# A nanobody against a HEPN domain-containing protein

The target is a HEPN domain-containing protein from Aquificota: MSKGFLKTAEQLYELGKKSRGEKSEFAFRSAISRAYYGVLWYIRDFYKLRESEDLHKIVLKQIDKKHGLLVKKLFLELKYARVDADYKKKNLKDIKLIDKNTAGYYIKLANALIKYIERGL

The starting binder is a nanobody of 119 residues: EVQLVESGGGLVQPGGSLRLSCAASGFDFSDYSMSWVRQAPGKGLEWVSYISPLSILINYADSVKGRFTISRDNSKNTLYLQMNSLRAEDTASYYCARQTDDDGGLDVWGQGTLVTVSS

This is the structural model for those sequences.
């Protein structure tokens, strides 16, 4: 359920704020990832989309079909933040840092996207 | 045709500045995260900087943090790298690259522009 992912994202965000070093960074990265999946599953449920091998592409197509350019651009912004959070750059070193402010922004973006979807924007 | 074309490289003295540009065409530039990657002579690829589609998430390698600034102008389909306080170790070919939205791989590359920092 979308609410479970979003709640987990907020809990991981709070853990990140209370942690230091790598633990803090991984908590913030995990928070972004859970926020993205919260939005992804919300849109699936909102439009009653059939599950398939690539829900990410199906949801993007649905946004492109049903919503304006702003919603699409914000969704892609969150999607790329999830990619960065889940996948360190291959064979590239010293990729840093998702901090408190960045993670907080993406959690707020996730919640805003859900409201925009509900309002038909 | 999807293309990325870098420009702005050249010879510069230590402590100097250069601004690299990367012109994108053949795709919706504003839908993609972008990176700068460099390769010093005889060495492997080194990630330099990353920028998300709306410039909200920006990251730098520790070796360039505080000296380099990535930016983009989505209305001009152009990626930039402002390089200040250049050092000899910044000598490299600099590539702009487009990120995939699935695993963060780099699927489209420019030809590169050479930056030489030398007395």
């Amino acid at each position: 359920m979308s609410k479970g992912f979003l709640k987990t994202a907020e809990q991981l965000y709070e853990l990140g704020k209370k942690s230091r070093g790598e633990k803090s960074e991984f908590a913030f990265r995990s928070a972004i990832s859970r926020a993205y999946y919260g939005v992804l599953w919300y849109i699936r449920d909102f439009y009653k989309l059939r599950e398939s091998e690539d829900l990410h592409k199906i949801v993007l197509k649905q946004i492109d079909k049903k919503h304006g350019l702003l919603v699409k651009k914000l969704f892609l912004e969150l999607k790329y933040a999830r990619v960065d959070a889940d996948y360190k750059k291959k064979n590239l070193k010293d990729i840093k840092l998702i901090d408190k402010n960045t993670a907080g922004y993406y959690i707020k973006l996730a919640n805003a996207l859900i409201k925009y979807i509900e309002r038909g924007l | 045709e999807v293309q990325l074309v870098e420009s702005g490289g050249g010879l510069v003295q230590p402590g100097g500045s250069l601004r690299l540009s990367c012109a994108a065409s053949g795709f919706d530039f504003s839908d993609y995260s972008m990176s700068w990657v460099r390769q010093a002579p005889g060495k492997g690829l080194e990630w330099v900087s990353y920028i998300s589609p709306l410039s909200i998430l920006i990251n730098y390698a520790d070796s360039v943090k505080g000296r380099f600034t990535i930016s983009r102008d989505n209305s001009k389909n152009t990626l930039y790298l402002q390089m200040n306080s250049l050092r000899a170790e910044d000598t490299a070919s600099y590539y702009c690259a487009r990120q995939t939205d699935d695993d963060g791989g780099l699927d489209v590359w420019g030809q590169g522009t050479l930056v030489t920092v030398s007395s």

The site centres on the target's helical stretch from Lys72 to Asp84, with Tyr105, Tyr106 and a loop nearby. The nanobody's CDR1 meets the target's lysines 72 and 73, CDR2 lies across Glu77, Tyr80 and Tyr106, and CDR3 reaches Lys79 and Tyr80. Numbering runs sequentially along each chain, and mutations are always in the binder. Every structure and change in binding here is a computational prediction, not an observation.

1. We begin with serine 35 to tryptophan in CDR1 and threonine 100 to tryptophan in CDR3. Predicted affinity falls sharply. The original residues only graze the target, at Lys89 and at Tyr80 and Val83 respectively, and the candidate cannot be placed reliably. There may be no room for one or both large rings.

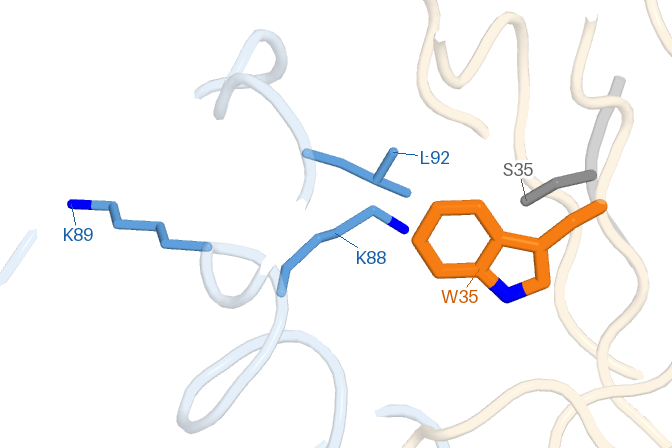
Serine 35 to tryptophan near the target's Lys88, Lys89 and Leu92, with the old side chain gray, the new one orange and target residues blue. Dashes in these pictures mark polar contacts in a single prediction; the description keeps to bonds found in a majority of the models.

2. Next come isoleucine 56 to serine in CDR2 and aspartate 101 to glycine in CDR3, and predicted affinity drops steeply. Ile56 ordinarily rests against the target's Glu77, Tyr105 and Tyr106, while Asp101 forms a salt bridge with its Lys79. Both mutations strip away contact surface, but without a dependable modelled complex we cannot apportion the loss.

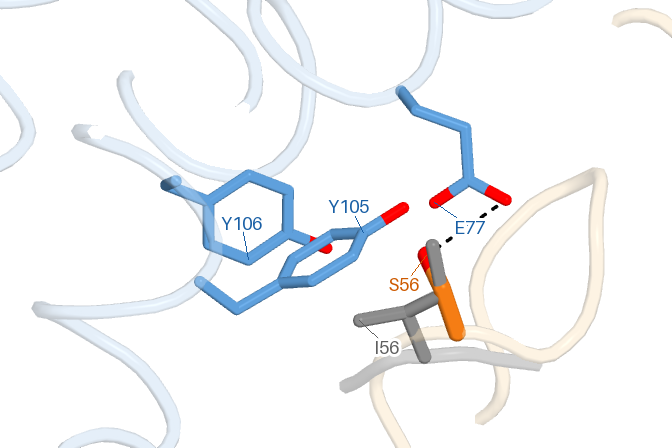
Isoleucine 56 to serine beside the target's Glu77, Tyr105 and Tyr106.

3. With aspartate 31 to glutamate and serine 33 to alanine, both in CDR1, predicted affinity rises. Glu31 keeps the salt bridge to the target's Lys72 and the contact with Leu76, although positions 31 and 28 both lose their bridges to Lys73. Ala33 meets the target's Tyr80 as serine did. Shedding a hydroxyl beside that ring may help, but the contacts offer no clear explanation. This becomes the working design.

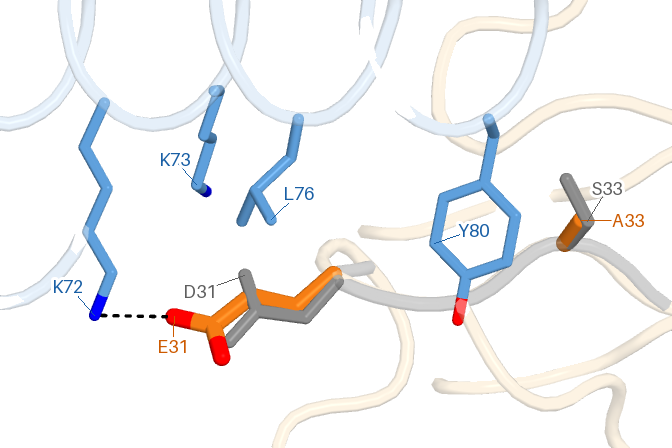
Aspartate 31 to glutamate and serine 33 to alanine with the target's Lys72, Lys73, Leu76 and Tyr80.

4. Proline 53 to glutamate in CDR2, with aspartate 102 to threonine in CDR3, brings a large fall in predicted affinity. No credible arrangement emerges. Pro53 normally nestles against the target's Glu77 and Tyr80, so a glutamate there could set acid against acid. Asp102 has only glancing contacts to lose.

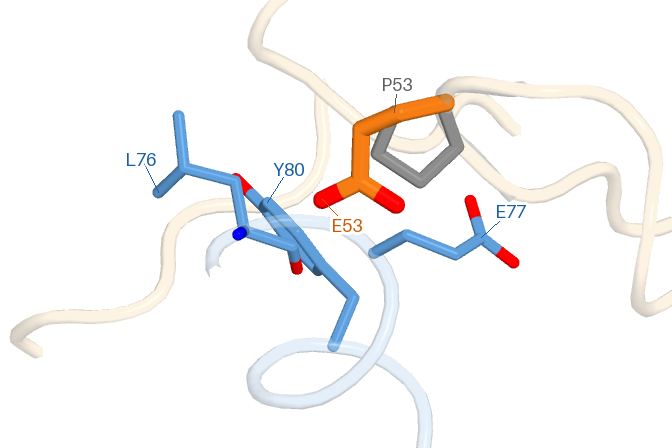
Proline 53 to glutamate, overlaid on the earlier design's pose, near the target's Leu76, Glu77 and Tyr80.

5. This candidate carries asparagine 59 to glutamate in CDR2 and threonine 100 to valine. Predicted affinity falls. Glu59 keeps its contact with the target's Lys96 and gains a salt bridge to Arg29, but it also approaches Asp84, where repulsion may outweigh that gain. Val100, like the threonine, hardly engages the target.

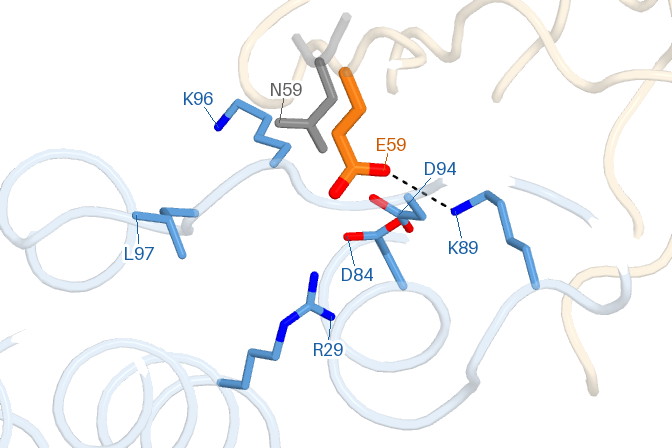
Asparagine 59 to glutamate among the target's Arg29, Asp84 and Lys96.

6. For alanine 33 to leucine and isoleucine 56 to arginine, predicted affinity is much lower. Leu33 still meets the target's Tyr80. Arg56 hydrogen-bonds to the target's Tyr105 but gives up Tyr106, and the binder's Pro53 leaves Glu77. New hydrogen bonds here and elsewhere seem a poor exchange for a close fit.

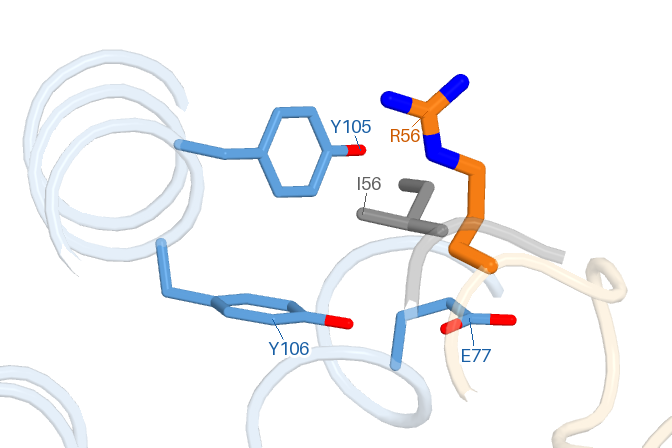
Isoleucine 56 to arginine beside the target's Glu77, Tyr105 and Tyr106.

7. Now take tyrosine 50 to histidine and leucine 57 to tyrosine, both in CDR2. Predicted affinity falls a long way. His50 gains a hydrogen bond to the target's Asp84, while Tyr57 trades Asp84 for Thr102 and retains Tyr106. The binder shifts and its Ile56 loses Tyr106, perhaps because the larger ring at 57 displaces the loop.

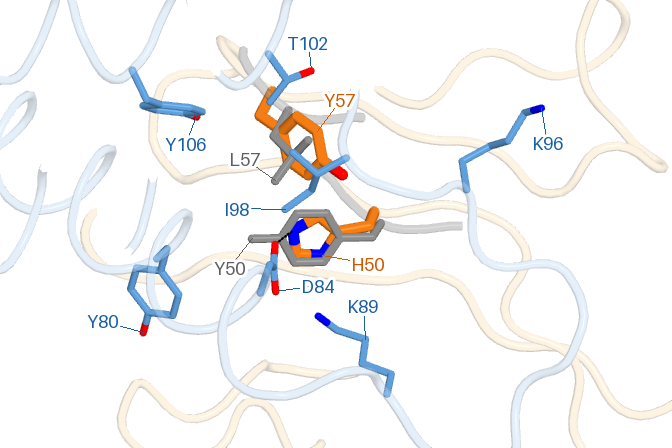
Leucine 57 to tyrosine and tyrosine 50 to histidine near the target's Tyr80, Asp84, Thr102 and Tyr106.

8. Alanine 33 to glutamate, together with leucine 54 to methionine in CDR2, sends predicted affinity sharply down. The binder's position becomes uncertain. Ala33 normally lies against the target's Tyr80, and Leu54 against Lys73, Leu74 and Glu77. Burying a charge beside the tyrosine could be costly, though methionine may contribute too.

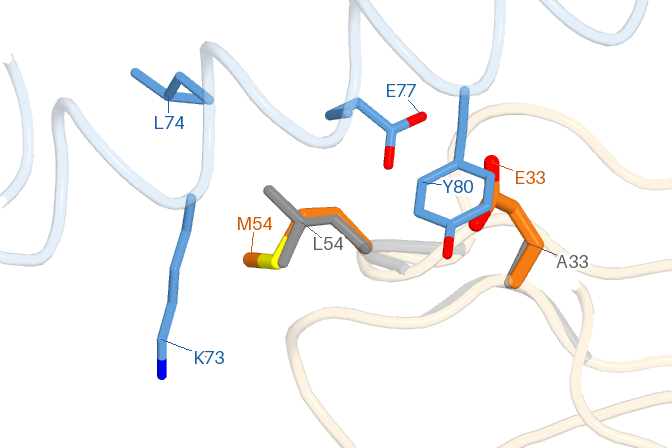
Leucine 54 to methionine and alanine 33 to glutamate, overlaid on the earlier design's pose, with the target's Lys73, Leu74, Glu77 and Tyr80.

9. Here we have tyrosine 32 to arginine in CDR1 and aspartate 102 to glycine, and predicted affinity falls. Arg32 turns a faint contact with the target's Tyr80 into a hydrogen bond, and Gly102 stays peripheral. However, the binder's Gln99 loses its backbone bond to Tyr80, and Asp101 no longer sits snugly against Lys79. CDR3 may be less well seated.

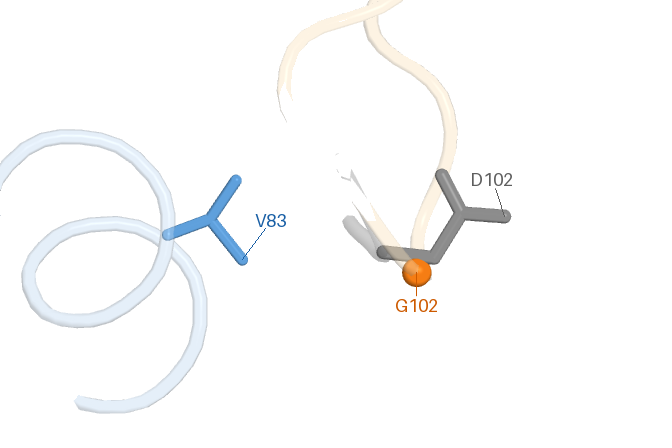
Aspartate 102 to glycine near the target's Val83.

10. The next pair is serine 52 to threonine in CDR2 and glutamine 99 to threonine in CDR3. Predicted affinity rises. Thr52 preserves the hydrogen bond to the target's Glu77 and adds close contact with Glu77 and Tyr80, plausibly through its extra methyl group. Thr99 leans on Tyr80 in place of bonding to it. The binder's Tyr50 now bonds to Tyr80's backbone and Leu57 reaches Ala81, although Ser30 loses its bond to Lys73. Both threonines join the working design.

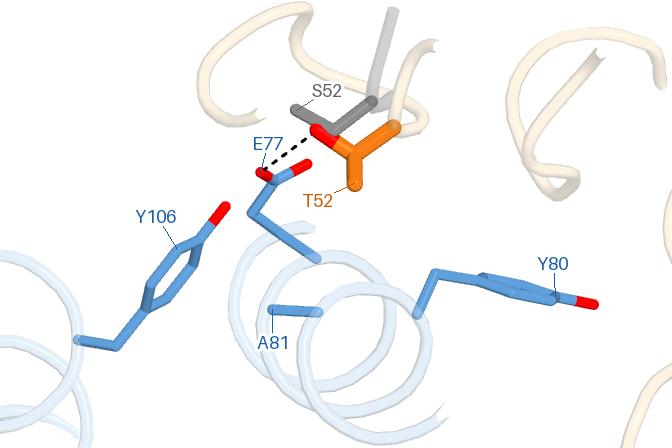
Serine 52 to threonine with the target's Glu77, Tyr80, Ala81 and Tyr106.

11. When we change tyrosine 50 to threonine and leucine 54 to valine, predicted affinity falls heavily. Val54 keeps the backbone bond to the target's Glu77 and also touches Lys73. Thr50, apparently too short, loses both Tyr80 and Asp84, and the binder's Thr52 also slips off Tyr80.

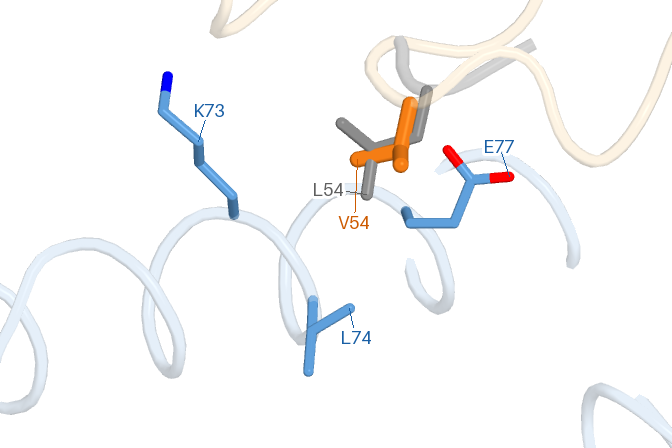
Leucine 54 to valine beside the target's Lys73, Leu74 and Glu77.

12. Tyrosine 50 to asparagine and leucine 54 to asparagine give a large drop in predicted affinity. Asn54 adds a hydrogen bond to the backbone of the target's Lys73, but Asn50 merely brushes Asp84, and the binder's Ile56 and Leu57 both lose interactions with Tyr106. Tyrosine's reach seems to matter, though no candidate changes position 50 alone.

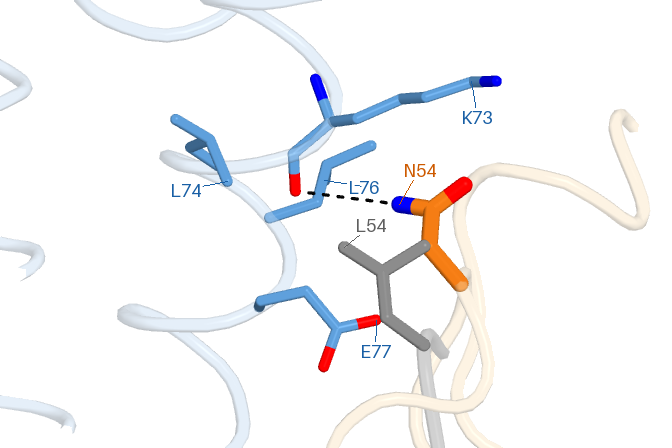
Leucine 54 to asparagine near the target's Lys73, Leu74, Leu76 and Glu77.

13. Within CDR3, we make aspartate 101 to glycine and glycine 105 to serine, and predicted affinity rises. Gly101 gives up hydrogen bonds to the target's Lys79 and Tyr80, and Ser105 makes no lasting contact. The gains lie elsewhere: the binder's Asp102 meets His56, Asp103 meets Tyr87, and Ser30 regains Lys73. Glycine may let the loop settle differently. Both mutations enter the working design. Since candidate 2 also has Gly101, its loss probably owes more to Ser56, though the backgrounds differ.

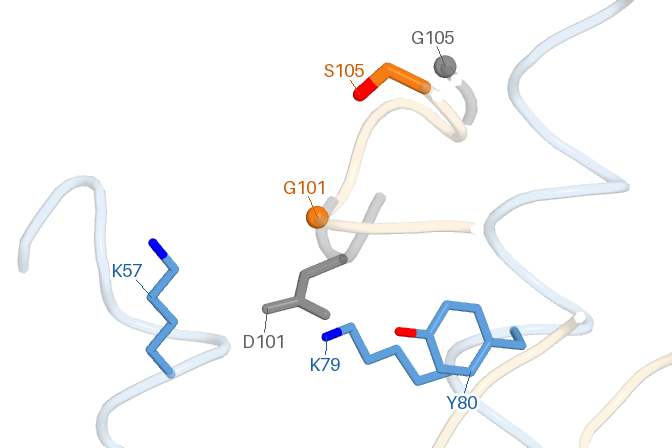
Aspartate 101 to glycine and glycine 105 to serine with the target's Lys57, Lys79 and Tyr80.

14. Back in CDR1, serine 30 to tyrosine and alanine 33 to tyrosine lower predicted affinity greatly. Tyr30 exchanges a hydrogen bond to the target's Lys73 for contact with Leu69 and Lys73. Tyr33 still touches the target's Tyr80, but the binder's Tyr50 loses its bond to that residue and Thr99 loses its contact. Bulk at 33 may crowd its neighbours.

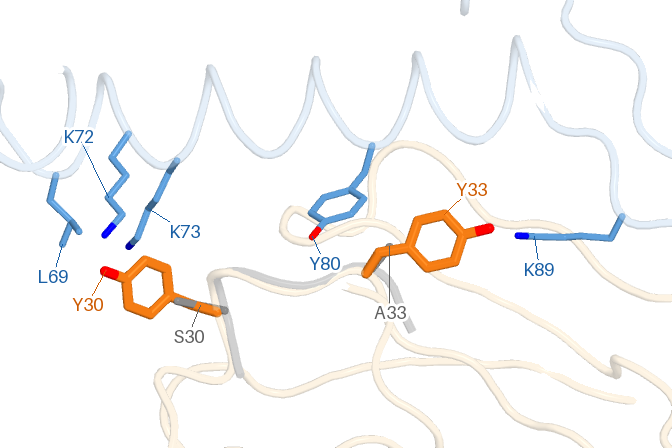
Serine 30 to tyrosine and alanine 33 to tyrosine near the target's Leu69, Lys73 and Tyr80.

15. With threonine 52 to leucine and threonine 99 to aspartate, predicted affinity plunges. Leu52 touches the target's Glu77, Tyr80 and Ala81, but has no hydroxyl to bond with Glu77. The binder's Leu57 loses Ala81 and its backbone bond to Tyr106. Asp99 gains a salt bridge to the target's Lys89, apparently too little compensation.

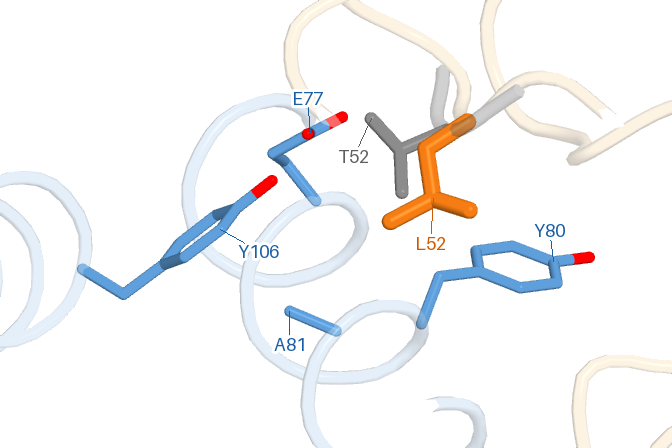
Threonine 52 to leucine among the target's Glu77, Tyr80, Ala81 and Tyr106.

16. Consider proline 53 to histidine and isoleucine 56 to tryptophan. Predicted affinity falls steeply, and no trustworthy complex results. Both original residues fit against the target's Glu77, with Pro53 also meeting Tyr80 and Ile56 meeting Tyr105 and Tyr106. Aromatic rings may overfill these spaces, and losing proline may loosen the loop.

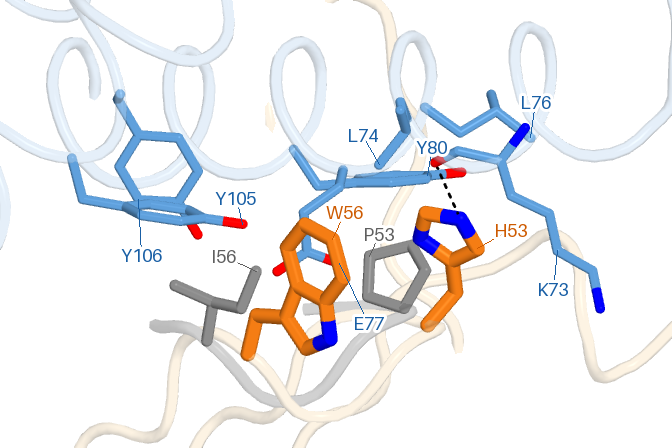
Isoleucine 56 to tryptophan and proline 53 to histidine near the target's Glu77, Tyr80, Tyr105 and Tyr106.

17. Threonine 99 to asparagine with glycine 101 to glutamate leaves predicted affinity far lower. Asn99 swaps close contact with the target's Tyr80 for a backbone bond. Glu101 forms a salt bridge to the target's Lys79, but the binder's Asp102 loses its own bridge to that lysine and its contact with His56. The two acids may compete for one partner.

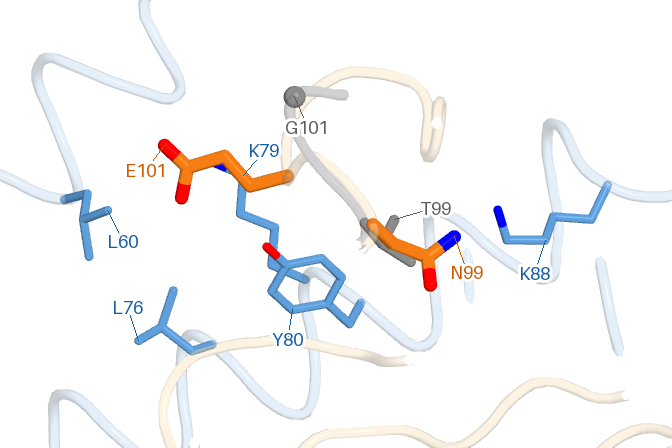
Glycine 101 to glutamate and threonine 99 to asparagine beside the target's Lys79 and Tyr80.

The best design is candidate 13, which carries Glu31, Ala33, Thr52, Thr99, Gly101 and Ser105: EVQLVESGGGLVQPGGSLRLSCAASGFDFSEYAMSWVRQAPGKGLEWVSYITPLSILINYADSVKGRFTISRDNSKNTLYLQMNSLRAEDTASYYCARTTGDDGSLDVWGQGTLVTVSS

Its predicted affinity is far above the starting design's, and its modelled interface is moderately confident.

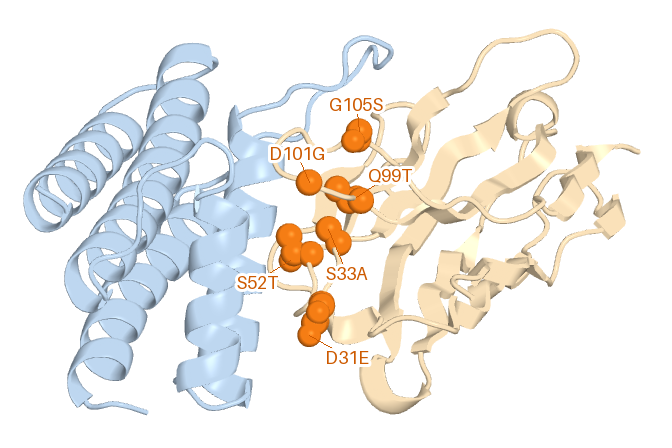
The final complex, with the target pale blue, the binder pale orange and side chains that differ from the start as orange spheres.

So what does this target want? Because the mutations come in pairs, individual preferences remain inferences. The predictions favor a close fit around the target's Tyr80: a small residue at binder position 33, threonines at 52 and 99, proline at 53, and a tyrosine at 50 that reaches Tyr80's backbone and Asp84. The target's Glu77 takes hydrogen bonds from the hydroxyl at 52 and the backbone at 54, while its Tyr106 suits the aliphatic Ile56 and Leu57.

At the edges, the predictions favor binder acids at 31 and 102, facing the target's Lys72 and Lys79, with glycine at 101. They disfavor bulk at 33, 53 and 56, shorter side chains at 50, acids near the target's Glu77 or Asp84, and new polar bonds that come at the expense of the fit against its tyrosines.